# Fitting an antibody to a DUF968 protein

How can one binder satisfy charged, polar and oily groups that lie side by side? This site on a DUF968 domain-containing protein from Salinicola mixes acidic and amide side chains with leucines and aromatic rings, spread over helices and loops. Covering the oily parts also takes water from their polar neighbours, which then need hydrogen-bond partners.

The target sequence is: MKRTALKRKTALTARQPMRRKSPRKREASPKPRKTDPRFRSPAYLRWVRSMPCCVCLQDATDAHHVIGLGWGLSGMGMTAPDSFAMPACRECHGDIHRDPELQRHQSDWLLQIIGYGLRQFPAGPIHDALIEARTFVMSKWEGSQ

The starting antibody Fv is: VH: EVQLVESGGGLIQPGGSLRLSCAASGITISSSAMTWVRQAPGKGLEWVSVIDRYGKTKYADSVKGRFTISRDNSKNTLYLQMSSLRAEDTAVYYCAREIPTHAFDVWGQGTTVTVSS VL: DIQLTQSPSFLSASVGDRVTITCRASQGIYISLAWYQQKPGKAPNLLIYAAYRLESGVPSRFSGSGSGTEFTLTISSLQPEDFATYYCQQSQQYPFTFGQGTKLEIK

Predicted structure:
């Protein structure tokens, strides 16, 4: 039997307040990075937590963001984009953080959840982010030598 | 090298009991989900039971209440205790390691259980 | 439970042929599908998992494709050692289930 539990987690929404550039001149001053443009979607993470745990297939409670693969998606106090989250129960979520063997399978879990996500969100910003994430994961999957 | 070796199969009458063993080497069975899969003569594969890394178990409906999966971590050995055996339990029983993506990457060579009057 | 139906159940082909075996799931399983090869008297061997990924040591003539409910296993150039029965297995939810098998005979 399969069960799915929904549990919401807060996600960061990163936004860069941008205005159309009016003056024509060299954009000389470096803009300090005020926000990380990484994809963040509370709605997507809420849906991810409604799916079975990728490790044990029991009800998930957490959205686990990819770690430990050397992909450059996390660090400096920021998690990977929300499009790189996968469902996990609390116990398995902790185990993924502690176990490099489990971490090695995150690309398979990501491709699984992204595929369902593309069907759940057939258009819009979530869909676009998932297409981009799938392309990225596929490139790492083939080149994980 | 990873290896799984089943034992304990044999001929038994309906209603009898039997315990299968699966000795593992090259892996620690408590760090993986471990599974029994069976194959009746001339038939396909049927998933029977799993014990996950936390000791939680699941069973196919056809064996629920009659079979018990367990492990002894100190012996690195998986078990299947079978009771109330029926003719339809006649099969080769394989133990297998379940990878985190839920396929089976390592299989034993199987042990044969024949349930016949 | 998720039912898997393989086709064909039996296939006869010549060395060098391209062979395709299909697996249909009774409900969506995204890419949660594995393929196994079993030779007479032997345990199954994992060929492909996650619908597409080739298990270590499996020859590159084997490939998998599909998602959702329709999946294929392809052998690009059949070899004599490929005589076997092939099974698909869904890994989406317990209880895990297998297709009924496809027996491949080499002419």
């Amino acid at each position: 039997m399969k069960r799915t539990a929904l549990k919401r987690k807060t996600a960061l929404t990163a936004r860069q307040p941008m205005r159309r550039k009016s003056p024509r001149k060299r954009e000389a001053s470096p803009k300090p990075r005020k926000t990380d443009p990484r994809f963040r979607s509370p709605a997507y993470l809420r849906w991810v937590r409604s799916m079975p745990c990728c490790v044990c297939l029991q009800d998930a409670t957490d959205a686990h963001h990819v770690i430990g693969l050397g992909w450059g998606l996390s660090g400096m106090g920021m998690t990977a984009p929300d499009s790189f989250a996968m469902p996990a129960c609390r116990e398995c979520h902790g185990d993924i953080h502690r176990d490099p063997e489990l971490q090695r399978h995150q690309s398979d879990w990501l491709l699984q959840i992204i595929g369902y996500g593309l069907r759940q969100f057939p258009a819009g910003p979530i869909h676009d982010a998932l297409i981009e994430a799938r392309t990225f994961v596929m490139s790492k999957w083939e080149g994980s030598q | 090298e990873v290896q799984l070796v089943e034992s304990g199969g044999g001929l038994i009458q309906p209603g009898g009991s039997l315990r299968l063993s699966c000795a593992a080497s090259g892996i620690t069975i408590s760090s993986s989900a471990m599974t029994w899969v069976r194959q009746a003569p001339g038939k396909g594969l049927e998933w029977v039971s799993v014990i996950d890394r936390y000791g939680k178990t699941k069973y196919a409906d056809s064996v629920k209440g009659r079979f018990t999966i367990s492990r002894d971590n100190s012996k690195n050995t998986l078990y299947l205790q079978m009771s109330s055996l029926r003719a339809e339990d006649t099969a080769v029983y394989y133990c297998a390691r379940e990878i985190p993506t839920h396929a089976f990457d390592v299989w034993g060579q199987g042990t044969t259980v024949t349930v016949s009057s | 439970d998720i039912q898997l139906t393989q086709s064909p159940s039996f296939l006869s082909a010549s060395v060098g042929d391209r062979v395709t075996i299909t697996c249909r799931a009774s409900q969506g399983i995204y890419i949660s599908l594995a393929w196994y090869q079993q030779k007479p008297g032997k345990a199954p061997n994992l060929l492909i998992y996650a619908a597409y990924r080739l298990e270590s040591g499996v020859p590159s003539r084997f490939s998998g494709s599909g998602s959702g409910t329709e999946f294929t296993l392809t052998i690009s150039s059949l070899q004599p050692e490929d005589f076997a029965t092939y099974y698909c297995q869904q890994s989406q939810q317990y209880p895990f289930t297998f297709g009924q098998g496809t027996k491949l005979e080499i002419k």

Numbering runs sequentially along each chain rather than following an antibody scheme. Every structure and binding verdict here comes from computation, not experiment. Each round mutates the reference, meaning the best design so far.

## The light-chain contact around target Gln112

Light-chain Ser32, in CDR-L1, hydrogen-bonds to target Gln112. Is a gain, a loss or no change predicted from S32A?

A large gain, and this variant becomes the reference. Ala32 bonds to Gln112 through its backbone, and light-chain Ile29 and Ile31 gain backbone bonds to it too. Removing the hydroxyl probably lets the glutamine settle against the loop's main chain.

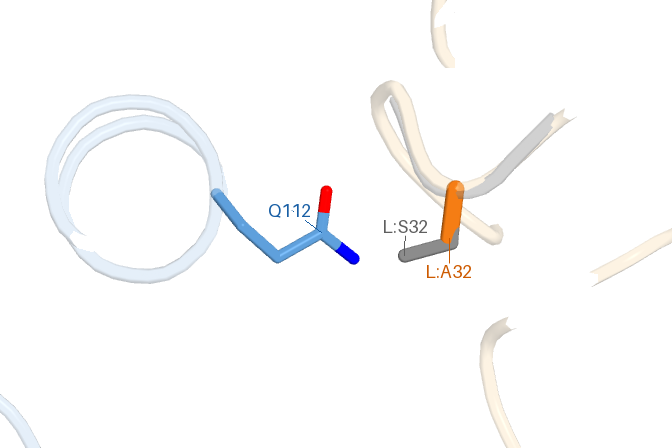
Light-chain S32A beside target Gln112, with the old side chain gray, the new one orange and target residues blue. In every panel, a dashed line is a polar contact in that particular model; only those that persist from model to model count as bonds in the text.

Light-chain Tyr30 rests on target Leu111, Gln112, Gly115 and Tyr116, while light-chain Tyr49, in the framework, grazes target Asp108. Does Y30H+Y49W retain, exceed or fall short of the reference's predicted binding?

It falls far short and is set aside. No reliable bound arrangement emerges. Histidine may cover the helix less well, or tryptophan may crowd the interface, but their effects cannot be separated.

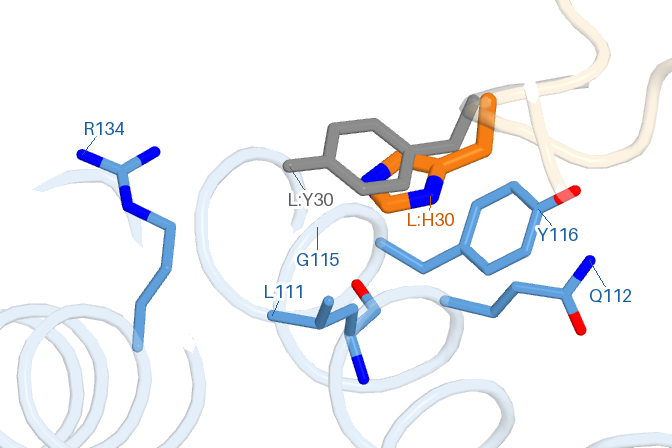
Light-chain Y30H with target Leu111, Gln112, Gly115 and Tyr116.

## The heavy-chain loops and their light-chain neighbours

Heavy-chain Tyr54, in CDR-H2, lies against target Glu91, Cys92 and Asp95, hydrogen-bonding to Asp95 and the Glu91 backbone. Does Y54A weaken predicted binding?

Yes, it does, so tyrosine stays. Alanine hardly reaches Glu91, and heavy-chain Lys56 loses its salt bridge to that residue. A methyl group apparently cannot replace the ring's surface and the hydroxyl's bonding.

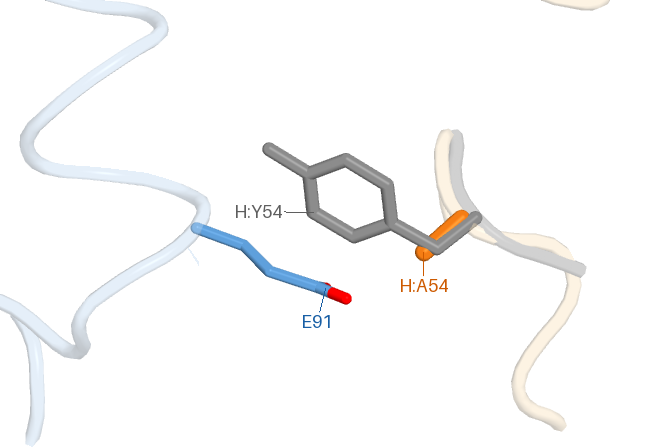
Heavy-chain Y54A near target Glu91, with the old binder laid onto the new pose.

Heavy-chain His102, in CDR-H3, bonds to the backbone of target Cys54 and touches Val55 and Leu57. Light-chain Gln92, in CDR-L3, bonds to target Gln112 and Tyr116 and leans on the latter. What does H102I+Q92S do to predicted affinity?

It lowers it sharply, and the reference stands. The complex cannot be modelled with confidence. Lost hydrogen bonds on both chains are a plausible cause, though this round cannot apportion the blame.

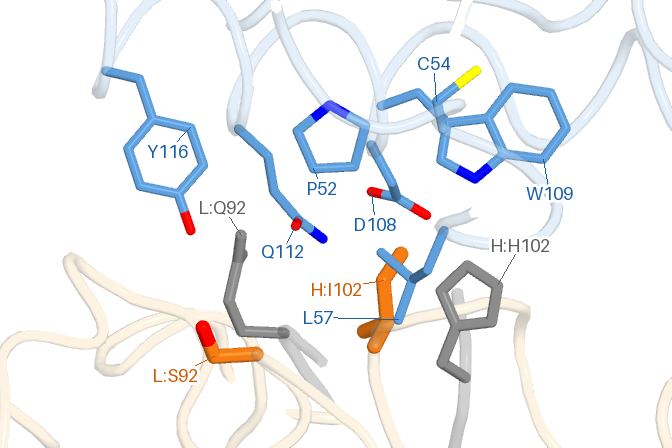
Heavy-chain H102I and light-chain Q92S with target Cys54, Leu57, Gln112 and Tyr116.

## The light-chain loops along the target's helices

Light-chain Ile31 sits against target Leu111 and Gln112, with a backbone bond to the glutamine. Gain, loss or no change in predicted binding from I31E?

A large loss, and the mutation is dropped. Glu31 forms a salt bridge with target Arg119, but the antibody shifts. Light-chain Tyr30 and Ser67 pick up target Met51 and Arg119 respectively, while heavy-chain Tyr54 loses contacts with target Glu91, Cys92 and Asp95. A charge probably suits the surface by Leu111 poorly.

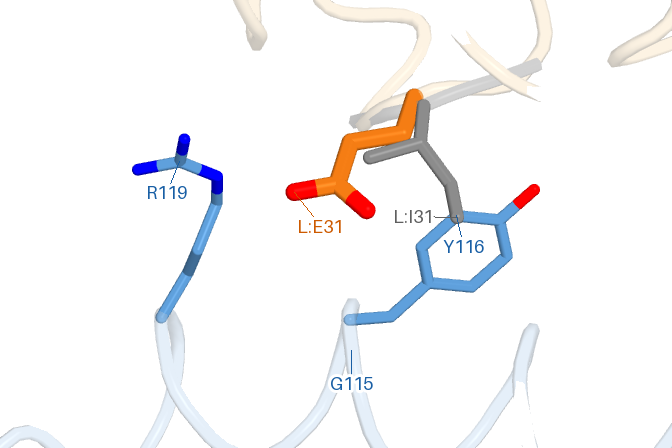
Light-chain I31E with target Gly115, Tyr116 and Arg119, the old binder overlaid on the new pose.

Light-chain Gln92 hydrogen-bonds to target Gln112 and Tyr116 and presses against the tyrosine. Does Q92N retain, exceed or fall short of the reference's modelled binding?

It exceeds it and becomes the reference. Asn92 keeps both bonds while giving up the packing against Tyr116. The shorter amide may make those bonds with less flexibility to lose, although the contacts alone do not explain the gain.

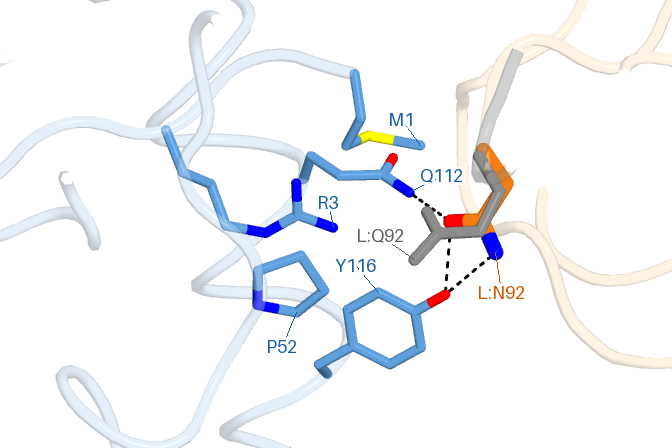
Light-chain Q92N with target residues including Gln112 and Tyr116.

Light-chain Tyr52, in CDR-L2, lies against target Trp141. Does Y52F weaken predicted binding?

No, it looks unaffected, and the reference is kept. Phe52 still meets Trp141, suggesting that the ring matters more than its hydroxyl. Elsewhere, heavy-chain Tyr54 gains a bond to the backbone of target Cys92, and heavy-chain Lys56 loses its salt bridge to target Glu91.

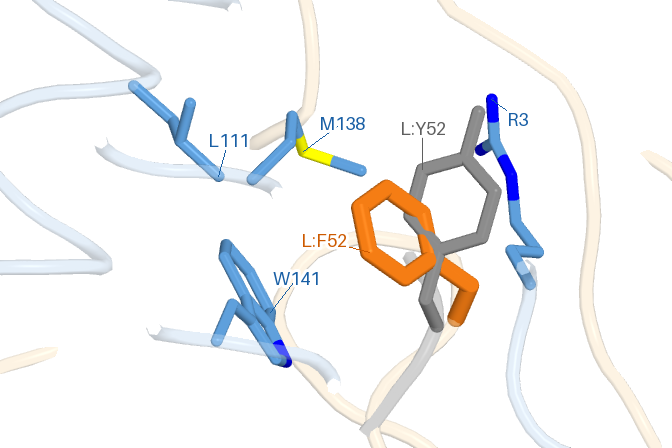
Light-chain Y52F with target Leu111, Met138 and Trp141.

## The acidic patch and the rim

Heavy-chain Arg53, in CDR-H2, forms a salt bridge with target Asp95. What does R53N do to expected affinity?

It lowers it greatly, so arginine remains. Asn53 still hydrogen-bonds to Asp95, but a short neutral amide probably cannot replace a positive charge beside this acidic patch. Heavy-chain Lys56 also gains contact with target Gln58, while light-chain Ile31 loses its packing against target Gln112.

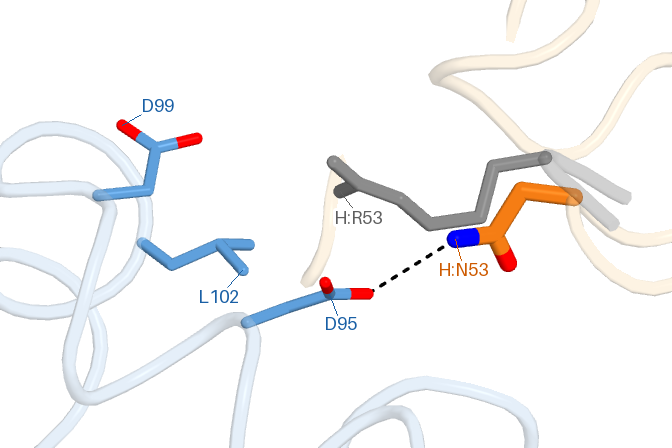
Heavy-chain R53N with target Asp95, Asp99 and Leu102.

Light-chain Gly28 only brushes target Tyr116. Does G28S bring a predicted gain, a loss or no change?

Essentially no change, and it is not carried forward. Ser28 stays just as marginal to Tyr116, though light-chain Ala50 gains contact with target Asp108. This edge position seems to accept a small side chain without using it.

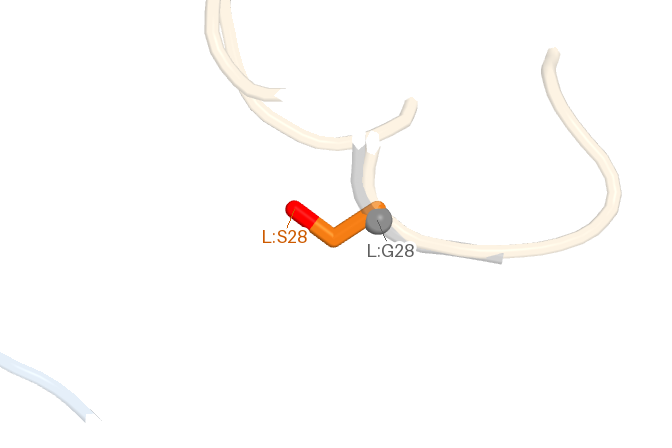
Light-chain G28S, with no target residue close enough to be drawn.

## The target loop from Cys54 to Gln58

Heavy-chain His102 bonds to the backbone of target Cys54 and nestles against Val55 and Leu57. Does H102I alone retain, exceed or fall short of the reference's computed binding?

It falls far short, and histidine stays. The antibody shifts and Ile102 meets target His105 and Asp108 instead. Heavy-chain Pro100 loses its packing with target His105 and Trp109, as does heavy-chain Tyr54 with target Cys92. Isoleucine's side chain cannot hydrogen-bond, which probably releases the target loop. This mutation could explain the earlier H102I+Q92S result, leaving the effect of Q92S unknown.

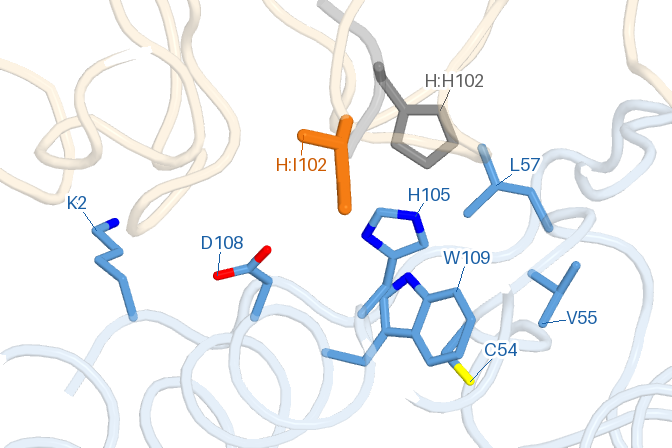
Heavy-chain H102I with target Cys54, Val55, Leu57, His105 and Asp108.

Heavy-chain Lys58, in CDR-H2, makes only glancing contact with target Gln58. Does K58N weaken modelled binding?

Yes, it does, and the reference holds. Asn58 has no consistent target contact. So small a contact change hardly explains the loss, though the lysine's charge may help at a distance.

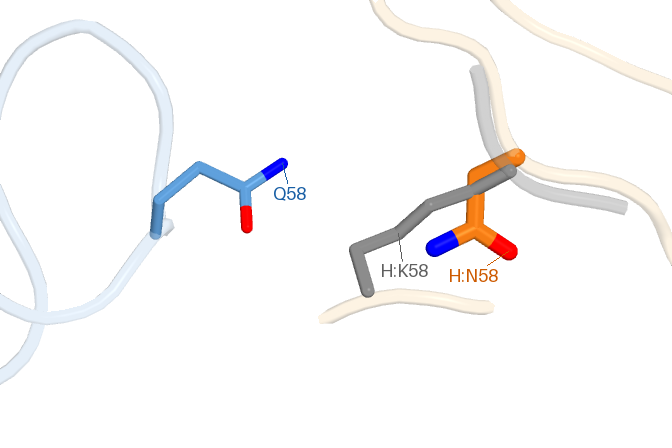
Heavy-chain K58N near target Gln58.

## The target stretch from Leu102 to Tyr116

Light-chain Ile31 still touches target Leu111 and Gln112 and bonds to the latter through its backbone. What does I31E do to predicted affinity now that the reference carries light-chain Asn92?

It lowers it steeply again and is discarded. This time Glu31 lies against target Tyr116 as the antibody moves. Heavy-chain Tyr54 leaves target Glu91 and Cys92 for Asp99 and Leu102, and heavy-chain Arg53 pairs with Asp99. Displacement in both backgrounds suggests that glutamate does not fit where isoleucine sits.

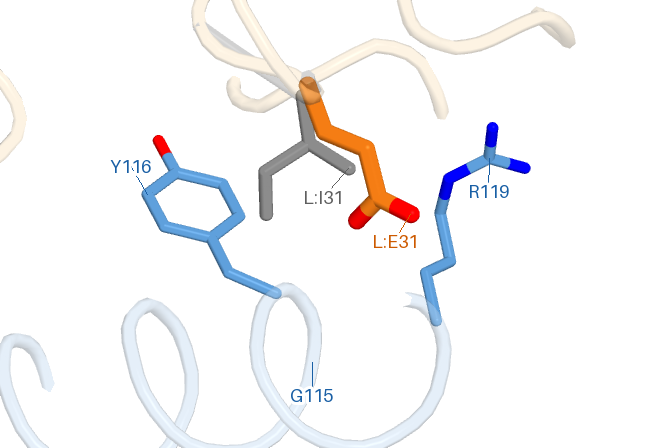
Light-chain I31E near target Gly115, Tyr116 and Arg119, with the old binder superimposed on the new pose.

Heavy-chain Pro100, in CDR-H3, fits against target Leu102, His105 and Trp109, with a backbone bond to Trp109. Light-chain Ile31 holds target Leu111 and Gln112. Gain, loss or no change in computed binding from P100S+I31L?

A large loss, so neither is kept. Ser100 retains His105 and Trp109 but loses Leu102, and Leu31 merely skims target Gly115 and Tyr116. Other contacts go too, including the backbone bond from light-chain Ile29 to Gln112. Proline's rigidity, isoleucine's branching or both may matter.

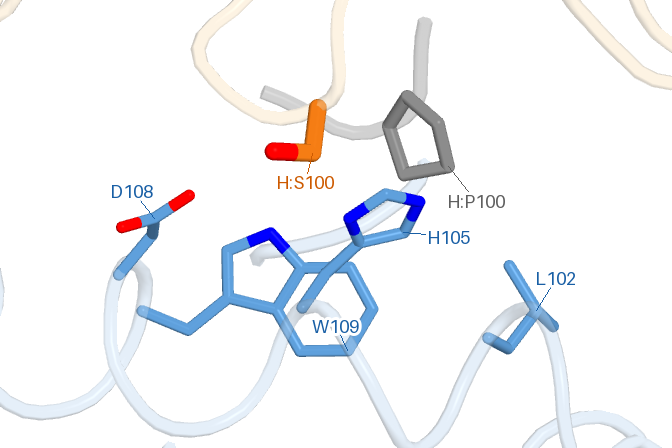
Heavy-chain P100S with target Leu102, His105, Asp108 and Trp109.

Light-chain Asn92 hydrogen-bonds to target Gln112 and Tyr116. Does N92D retain, exceed or fall short of the reference's predicted binding?

It retains it, and the reference keeps asparagine. Asp92 makes both bonds and rests against Tyr116, while heavy-chain Thr101 gains contact with target His105. A short hydrogen-bond acceptor seems to serve here, charged or not.

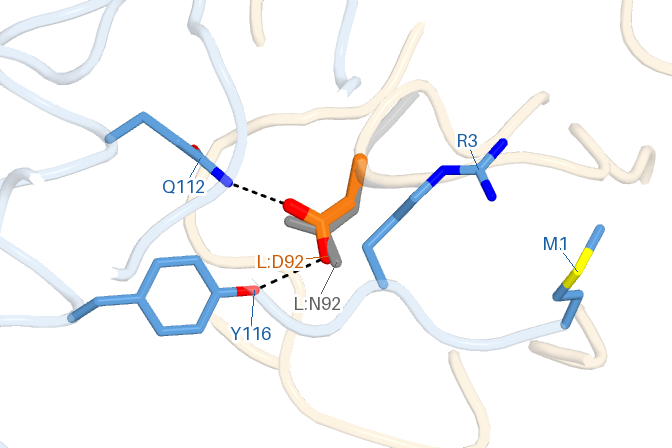
Light-chain N92D with target residues including Gln112 and Tyr116.

Heavy-chain Thr101, in CDR-H3, touches target Asp108, and light-chain Tyr52 touches target Trp141. What does T101S+Y52F do to modelled affinity?

It raises it, and both mutations enter the reference. Ser101 hydrogen-bonds to target His105 and Asp108, while Phe52 stays on Trp141. Heavy-chain Ile99 now reaches His105, and light-chain Ile31 and Ala50 reach Asp108. Because Y52F alone changes little, T101S is the likelier source, though the two may cooperate. Losing a methyl group may free the hydroxyl to face its partners.

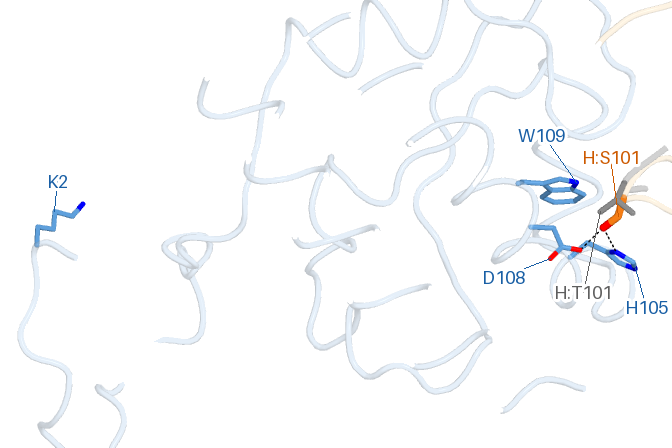
Heavy-chain T101S with target His105, Asp108 and Trp109.

## The whole interface

The best design combines light-chain S32A+Y52F+Q92N with heavy-chain T101S. It is predicted to bind far better than the start, and its interface is modelled with confidence.

Its sequence is: VH: EVQLVESGGGLIQPGGSLRLSCAASGITISSSAMTWVRQAPGKGLEWVSVIDRYGKTKYADSVKGRFTISRDNSKNTLYLQMSSLRAEDTAVYYCAREIPSHAFDVWGQGTTVTVSS VL: DIQLTQSPSFLSASVGDRVTITCRASQGIYIALAWYQQKPGKAPNLLIYAAFRLESGVPSRFSGSGSGTEFTLTISSLQPEDFATYYCQQSNQYPFTFGQGTKLEIK

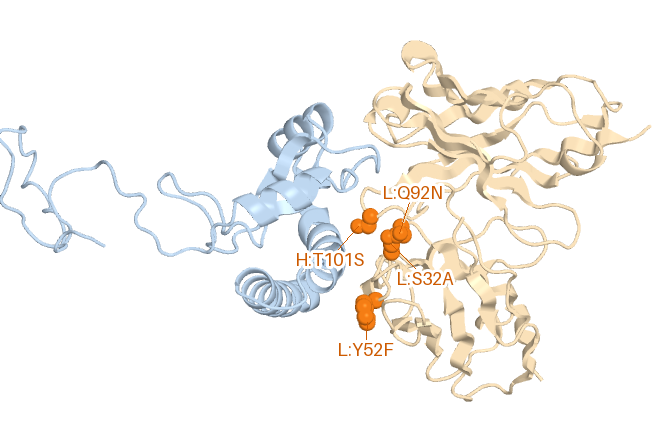
The final complex, with the target pale blue, the binder pale orange and side chains that differ from the start as orange spheres.

What does this target want from a binder?

On the heavy chain, the predictions favor a positive Arg53 and an aromatic, hydrogen-bonding Tyr54 at the acidic patch around target Asp95, with Lys58 retained. In CDR-H3 they favor a small hydroxyl at 101 and a histidine at 102 to bond to the target loop's backbone. Pro100 supplies packing, although it is never tested alone.

On the light chain, they favor isoleucine at 31 against target Leu111, alanine at 32 so the backbone can engage target Gln112, and a short hydrogen-bond acceptor at 92. Tyr30 covers the target helix, and either tyrosine or phenylalanine at 52 suits target Trp141.

They disfavor glutamate at light-chain 31, a purely oily replacement for heavy-chain His102, and removing the ring or the tested positive charges from CDR-H2. A new salt bridge brings no predicted benefit here when the rest of the antibody slips out of place.